A nanobody against a helical face of an Acaryochloridaceae RNA-binding protein

A surface built from helices poses a problem of fit, because its backbone hydrogen bonds are largely satisfied and a binder must work mainly with side chains. The site considered here, on an RNA-binding protein from Acaryochloridaceae, mixes nonpolar side chains with polar and basic ones, which are costly to take out of water. The binder is a nanobody (VHH), examined as a ranked series of variants. All structures and binding outcomes described here are computed, and none has been measured.

Target sequence: MPSTSTTQTDYSVLVRFLVEPFLEASDTLSIDCETNASGKVWIRLAFSGTDKGRVFGRGGRTIQAMRTVLEMAGKAANQSVYLEVFNEGGANKQPSRPKRPPQKRRR

Starting binder sequence: QVQLVESGGGLVQAGGSLRLSCAASGFTGGINIIAWFRRAPGKEREFVAAIVWLIGYPYYTDSVKGRFTISRDHAKNTVSLQMNSLRPEDTAVYYCARLGDLGIFLDEENYEYWGQGTRVTVSA

Predicted starting complex, target first:
Amino acid sequence: MPSTSTTQTDYSVLVRFLVEPFLEASDTLSIDCETNASGKVWIRLAFSGTDKGRVFGRGGRTIQAMRTVLEMAGKAANQSVYLEVFNEGGANKQPSRPKRPPQKRRR
Amino acid sequence: QVQLVESGGGLVQAGGSLRLSCAASGFTGGINIIAWFRRAPGKEREFVAAIVWLIGYPYYTDSVKGRFTISRDHAKNTVSLQMNSLRPEDTAVYYCARLGDLGIFLDEENYEYWGQGTRVTVSA
């Protein structure tokens, strides 16, 4: 469906379409999508802990399916796609949010 | 319970078209990836195409890109495979399958539910 020319925005839109149907508090959804020079795509997903059960699904089945869809889109675009979910059980554990390589603020 | 029933197979001349249908039922919430696989005589089953049931996002193996179109219809609970420009090497039993909980969507071993198959024969 997207008609824009940028590939990076497609992953953010795709992730939102996959996740939003499972959220009661969709306004808590945060998506951060970065693509490095080698074409690796890093997607960081956060939402209310109260939605964790719906997003993950029984046995993690739903979140695994989301990862598979992102891999599918990545394979079609010849990119590696990583999805990390920051969502601790019922307790908010913001400080344990992703252990990512530091973002480079250059230029 | 997930049930998948294929139909639409038959005999067709090379260059012709067929439309396969997979009646899919028993999905309960979540994201569902439905795929077509095929098994040619004397060969292993191979991936053909997949679709994400929820959002309609398709994926194709290289040998069928531009010739086959996978689609789904929520109202009819069907996944379809429109096969155009058919070649003798497309001759196979075609299976509809639903991806399980884990694994790579290209590998048949990760598919949990399978239909019985529908036969497609493409004559020279």

Numbering is sequential along each chain and follows no antibody scheme. At the outset, binder Ile31 and Ile33 in CDR1, Val52, Ile55, Tyr57 and Tyr59 in CDR2, and Asp101, Phe105 and Leu106 in CDR3 meet the target between Phe17 and Phe22 and between Arg61 and Ala76. Each candidate is made from the running best, initially the starting design, and compared with it.

With I31L, predicted binding comes out far weaker than for the running best. In CDR1, Ile31 lies against target Leu18, Phe22, Ala65 and Met66, spanning both helical stretches, whereas the leucine variant cannot be placed reliably. The side chains are isomers, which suggests that shape matters here as well as hydrophobicity.

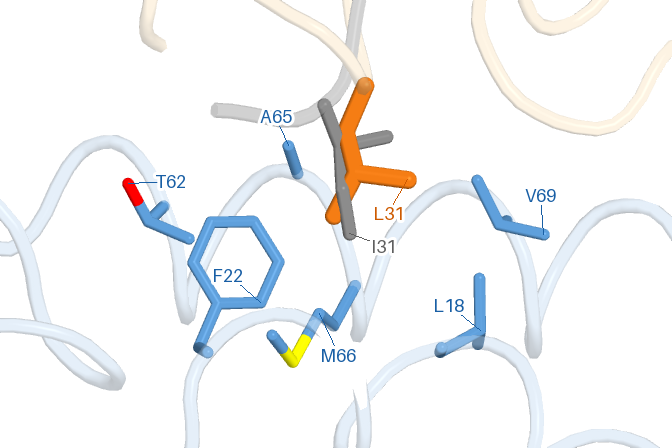
Binder I31L near target Leu18, Phe22, Ala65 and Met66, with the old side chain gray, the new one orange and target residues blue. Dashes in these pictures mark polar contacts in a single prediction; only those that persist from model to model count as bonds in the text.

Introduced into the binder, F105L gives a predicted affinity that is severely compromised. The CDR3 phenylalanine rests on target Thr68 and Met72, and without it no dependable binding arrangement emerges. Leucine is also nonpolar, but probably cannot replace the broad face of the ring.

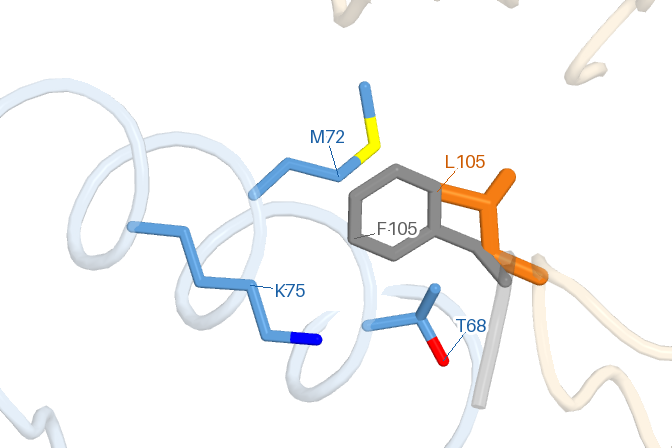
Binder F105L beside target Thr68, Met72 and Lys75.

The N110D variant, modelled in complex with the target, is seemingly a stronger binder. The change replaces an amide in CDR3 with a negatively charged carboxylate of similar size. Neither residue touches the target consistently, so the contacts do not explain the gain. N110D is carried forward in the running best.

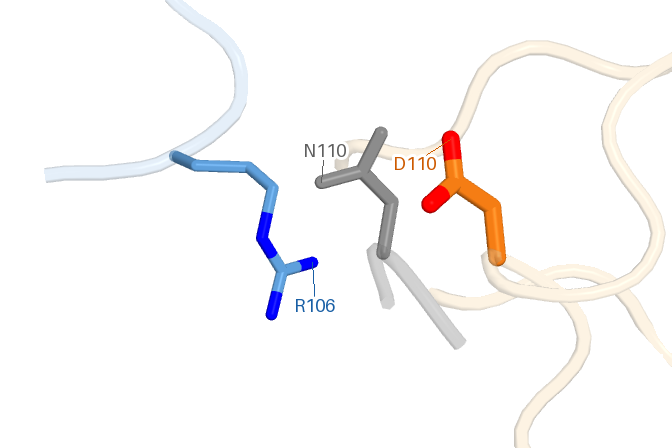
Binder N110D with target Arg106.

Following G29F, the target is expected to be bound better than by the running best. Glycine at this CDR1 position has no lasting contact, whereas phenylalanine reaches target Phe22, and binder Leu54 also comes to lie against target Pro21. The ring plausibly enlarges the buried nonpolar surface. The running best now carries G29F/N110D.

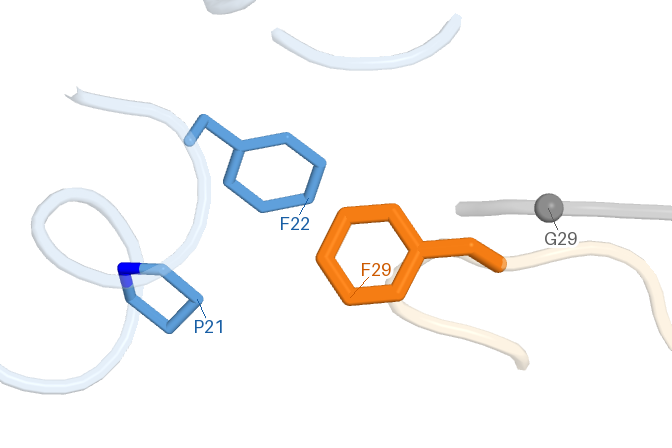
Binder G29F beside target Pro21 and Phe22.

For Y59T, the prediction in short is much worse binding. Tyr59 in CDR2 extends across target Met72, Lys75 and Ala76, while threonine reaches only Met72. The binder shifts, separating its Leu54 from target Phe22 and its Tyr57 from target Met72. The long aromatic side chain may therefore help to position the whole loop.

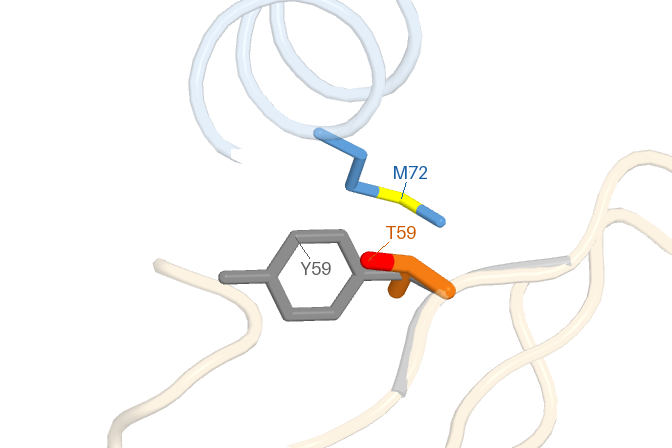
Binder Y59T near target Met72, with the old binder laid onto the new pose.

With D101Y, computed binding comes out far weaker than for the running best. Asp101 in CDR3 forms a salt bridge with target Arg61. Tyrosine still touches the arginine but has no charge to pair with it, which is the likely cost. Binder Val52 also loses target Met72, and binder Phe105 loses target Thr68.

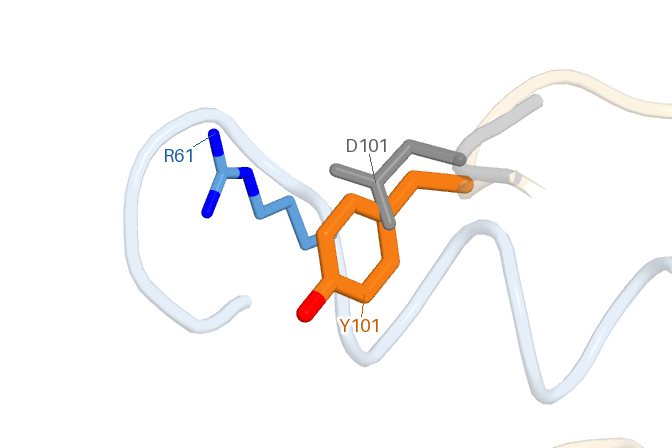
Binder D101Y beside target Arg61, with the old binder superposed on the new pose.

Introduced into the G29F/N110D binder, I31L gives a modelled affinity that is greatly reduced. Leucine retains target Ala65 and Met66 but gives up Leu18 and Phe22. As the binder moves, its Phe29, Leu54 and Tyr57 part from target Phe22, Pro21 and Met72, respectively. Isoleucine, branched next to the backbone, seems better shaped to bridge the helices.

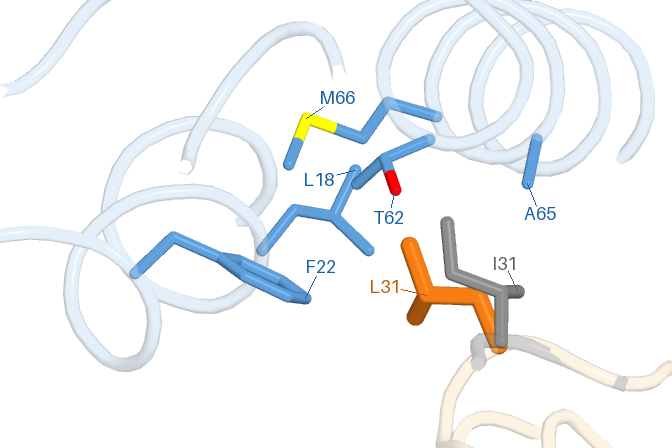
Binder I31L among target Leu18, Phe22, Ala65 and Met66, with the old binder laid onto the new pose.

The I31Y variant, modelled with the target, appears to be a far weaker binder. The isoleucine contacts with target Leu18, Phe22, Ala65 and Met66 give way to an uncertain placement of the whole binder. Tyrosine is probably too bulky for this space, and its hydroxyl may be poorly accommodated among nonpolar neighbours.

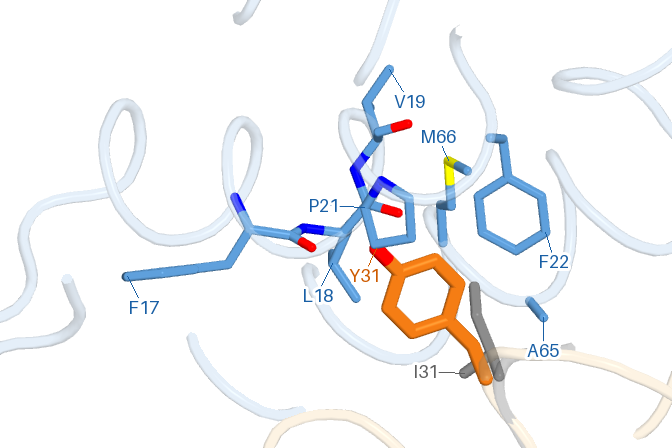
Binder I31Y laid onto the earlier design's pose, near target Leu18, Phe22, Ala65 and Met66.

Following I33N, the target is predicted to be bound much worse than by the running best. Ile33 in CDR1 covers target Thr68, Val69 and Met72, and the asparagine variant finds no convincing position. An amide buried here would presumably surrender its hydrogen bonds to water with little in return.

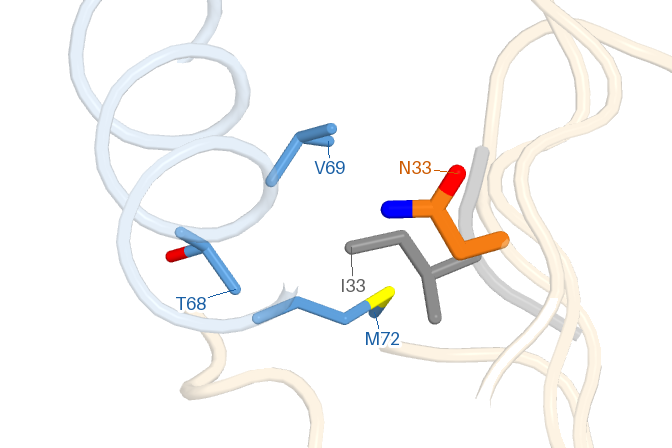
Binder I33N laid onto the earlier design's pose, beside target Thr68, Val69 and Met72.

The short version for F29I is that much worse binding is expected. Isoleucine does not maintain the ring's contact with target Phe22, and binder Leu54 leaves target Pro21. The contacts that accompany G29F thus disappear, suggesting that a branched aliphatic group lacks the reach or flatness needed here.

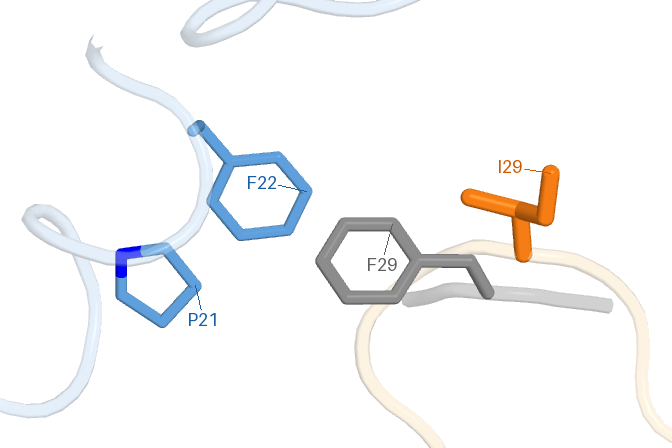
Binder F29I with target Pro21 and Phe22.

With I31W, binding is computed to be far weaker than for the running best. Tryptophan replaces the isoleucine seated among target Leu18, Phe22, Ala65 and Met66, and no trustworthy complex results. Taken with leucine and tyrosine, this points to a closely fitted space that tolerates neither extra bulk nor different branching.

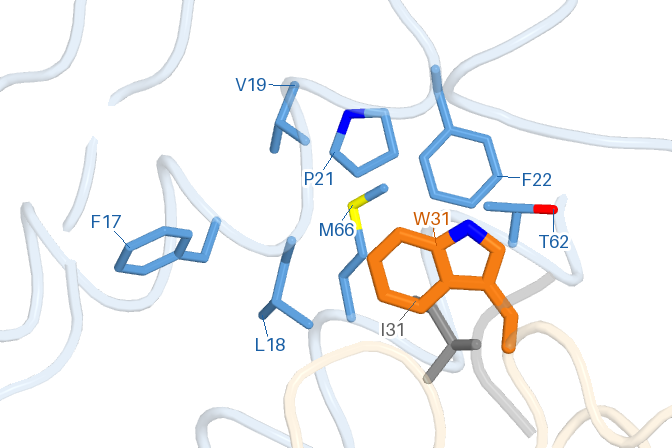
Binder I31W laid onto the earlier design's pose, near target Phe17, Leu18, Phe22 and Met66.

Introduced into CDR2, I55T gives a predicted affinity that is sharply lower. Binder Ile55 lies on target Phe17 and Leu18, while the threonine variant has no well-defined placement. Threonine keeps the branching but is smaller and bears a hydroxyl, so the loss probably reflects poorer cover of this hydrophobic patch.

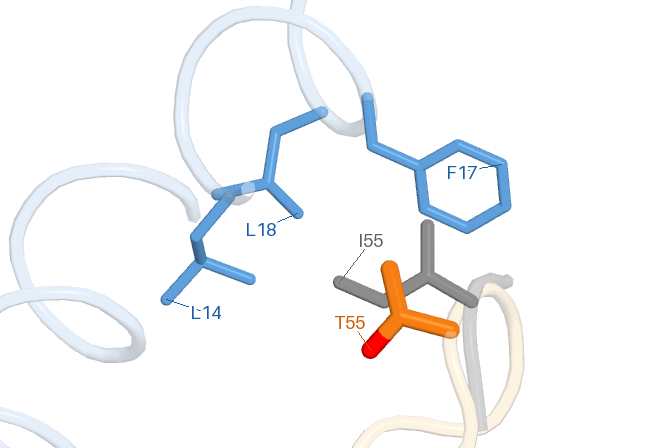
Binder I55T beside target Leu14, Phe17 and Leu18.

The F29V variant, as modelled, is seemingly a much weaker binder. Valine makes no steady contact where phenylalanine meets target Phe22, and binder Leu54 and Tyr57 lose target Pro21 and Met72, respectively. Like isoleucine, it appears too short to hold this edge of the interface.

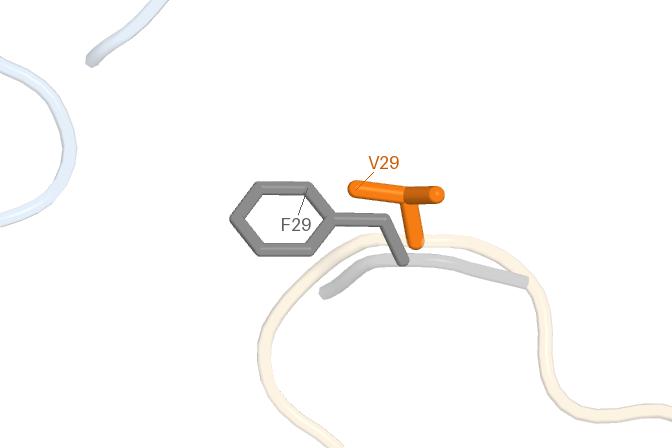
Binder F29V, with the old binder laid onto the new pose and no target residue close enough to be drawn.

Following F105M, the target is expected to be bound far worse than by the running best. The ring that covers target Thr68 and Met72 becomes a flexible chain, and the binder's position becomes uncertain. Methionine offers length and hydrophobicity, so the missing property may be a rigid, flat surface.

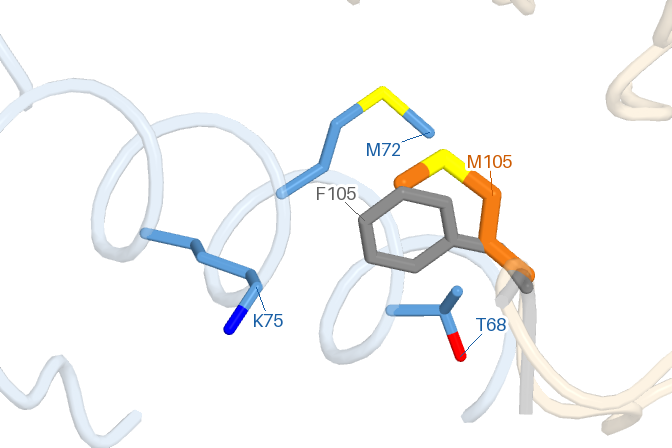
Binder F105M laid onto the earlier design's pose, near target Thr68, Met72 and Lys75.

For F105L, now in the G29F/N110D background, the prediction is again much worse binding. Leucine keeps target Met72 but not Thr68, and binder Ile33, Val52 and Tyr57 all lose their own contact with that methionine. The phenylalanine seems to support a cluster of side chains around target Met72.

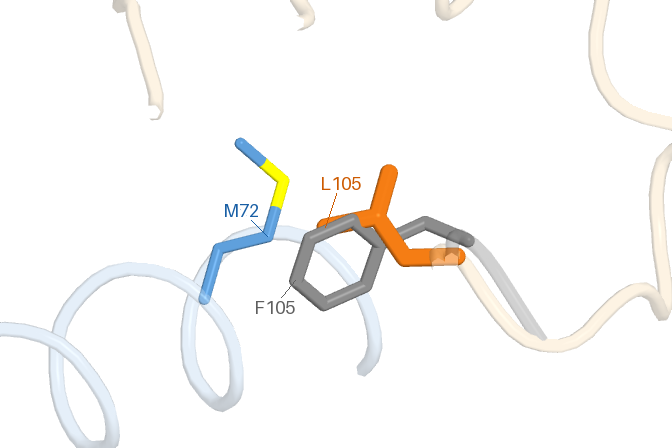
Binder F105L beside target Met72, with the old binder superposed on the new pose.

With F29W, predicted binding comes out far weaker than for the running best. Phenylalanine meets target Phe22, but the tryptophan variant cannot be positioned with any assurance. Aromatic character alone is apparently insufficient, and the larger indole may not fit where a phenyl ring does.

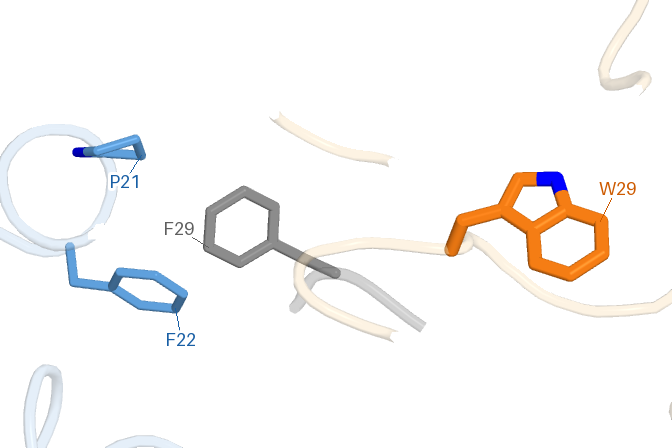
Binder F29W laid onto the earlier design's pose, near target Pro21 and Phe22.

Introduced into the binder, Y57F gives a computed affinity that is heavily compromised. This CDR2 ring still touches target Met72 and Ala73 without its hydroxyl, although binder Leu54 loses target Pro21. No hydrogen bond from that hydroxyl to the target is evident, and the contacts do not account for so large an effect.

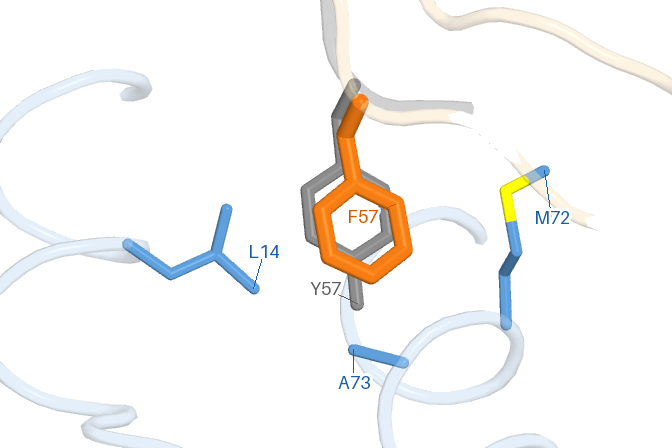
Binder Y57F with target Leu14, Met72 and Ala73.

The G103P variant, modelled in the complex, is seemingly a weaker binder. Gly103 in CDR3 only grazes target Thr68, whereas proline contacts target Gln64 and makes a backbone hydrogen bond to Thr68. Binder Phe105 gains target Lys75, while binder Leu102 loses target Gln64. The added contacts leave the decline unexplained, though proline may constrain the loop unfavourably.

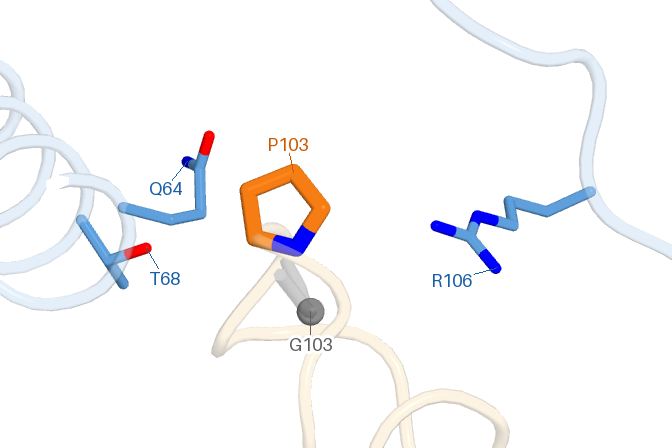
Binder G103P near target Gln64, Thr68 and Arg106, with the old binder laid onto the new pose.

Following Y57L, the target is predicted to be bound much worse than by the running best. Leucine keeps target Ala73 but loses Met72. Nearby, binder Leu54 leaves target Pro21 and Phe22, and binder Ile55 leaves target Leu18. Together with Y57F, this suggests that the complete tyrosine helps to seat CDR2.

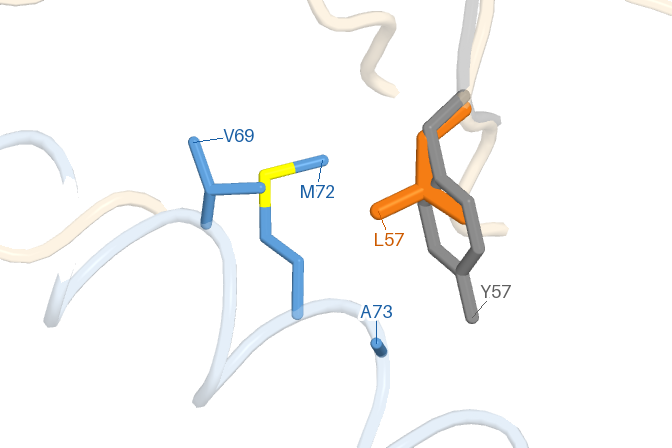
Binder Y57L near target Val69, Met72 and Ala73, with the old binder superposed on the new pose.

The best design overall is G29F/N110D. Its predicted binding ranks far above that of the starting design, and its interface is modelled with moderate confidence.

Final binder sequence: QVQLVESGGGLVQAGGSLRLSCAASGFTFGINIIAWFRRAPGKEREFVAAIVWLIGYPYYTDSVKGRFTISRDHAKNTVSLQMNSLRPEDTAVYYCARLGDLGIFLDEEDYEYWGQGTRVTVSA

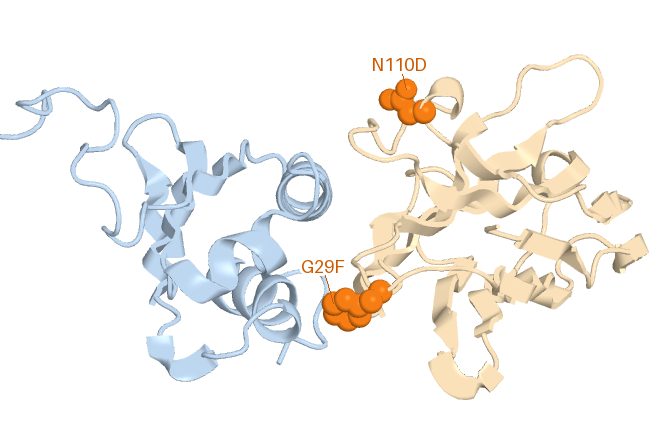
The whole final complex, with the target pale blue, the binder pale orange and the side chains changed by G29F/N110D as orange spheres.

The predictions favour a binder that covers both helical stretches with closely fitted nonpolar side chains. Around target Leu18 and Phe22, they prefer isoleucine at binder position 31, phenylalanine at 29 and a hydrophobic residue such as isoleucine at 55, with binder Leu54 lying on target Pro21 and Phe22. Around target Met72, they prefer isoleucine at binder position 33, tyrosines at 57 and 59, and phenylalanine at 105. Binder Val52, Leu54, Leu102 and Leu106 contribute contacts, but their alternatives are untested. Negative charge is favoured at binder position 101, opposite target Arg61, and aspartate is preferred to asparagine at binder position 110 for reasons the contacts do not reveal.

The changes to avoid, on these predictions, are polar replacements at binder positions 33 and 55, loss of the salt bridge at 101, proline at 103, removal of the hydroxyl at 57, and exchange of the rings at 29, 57, 59 or 105 for nonaromatic side chains. Extra bulk is also disfavoured at 29 and 31, and at 31 so is the isomer leucine. This target appears to want a particular shape of side chain at each of its nonpolar patches, and similar hydrophobicity is a poor guide to a safe substitution.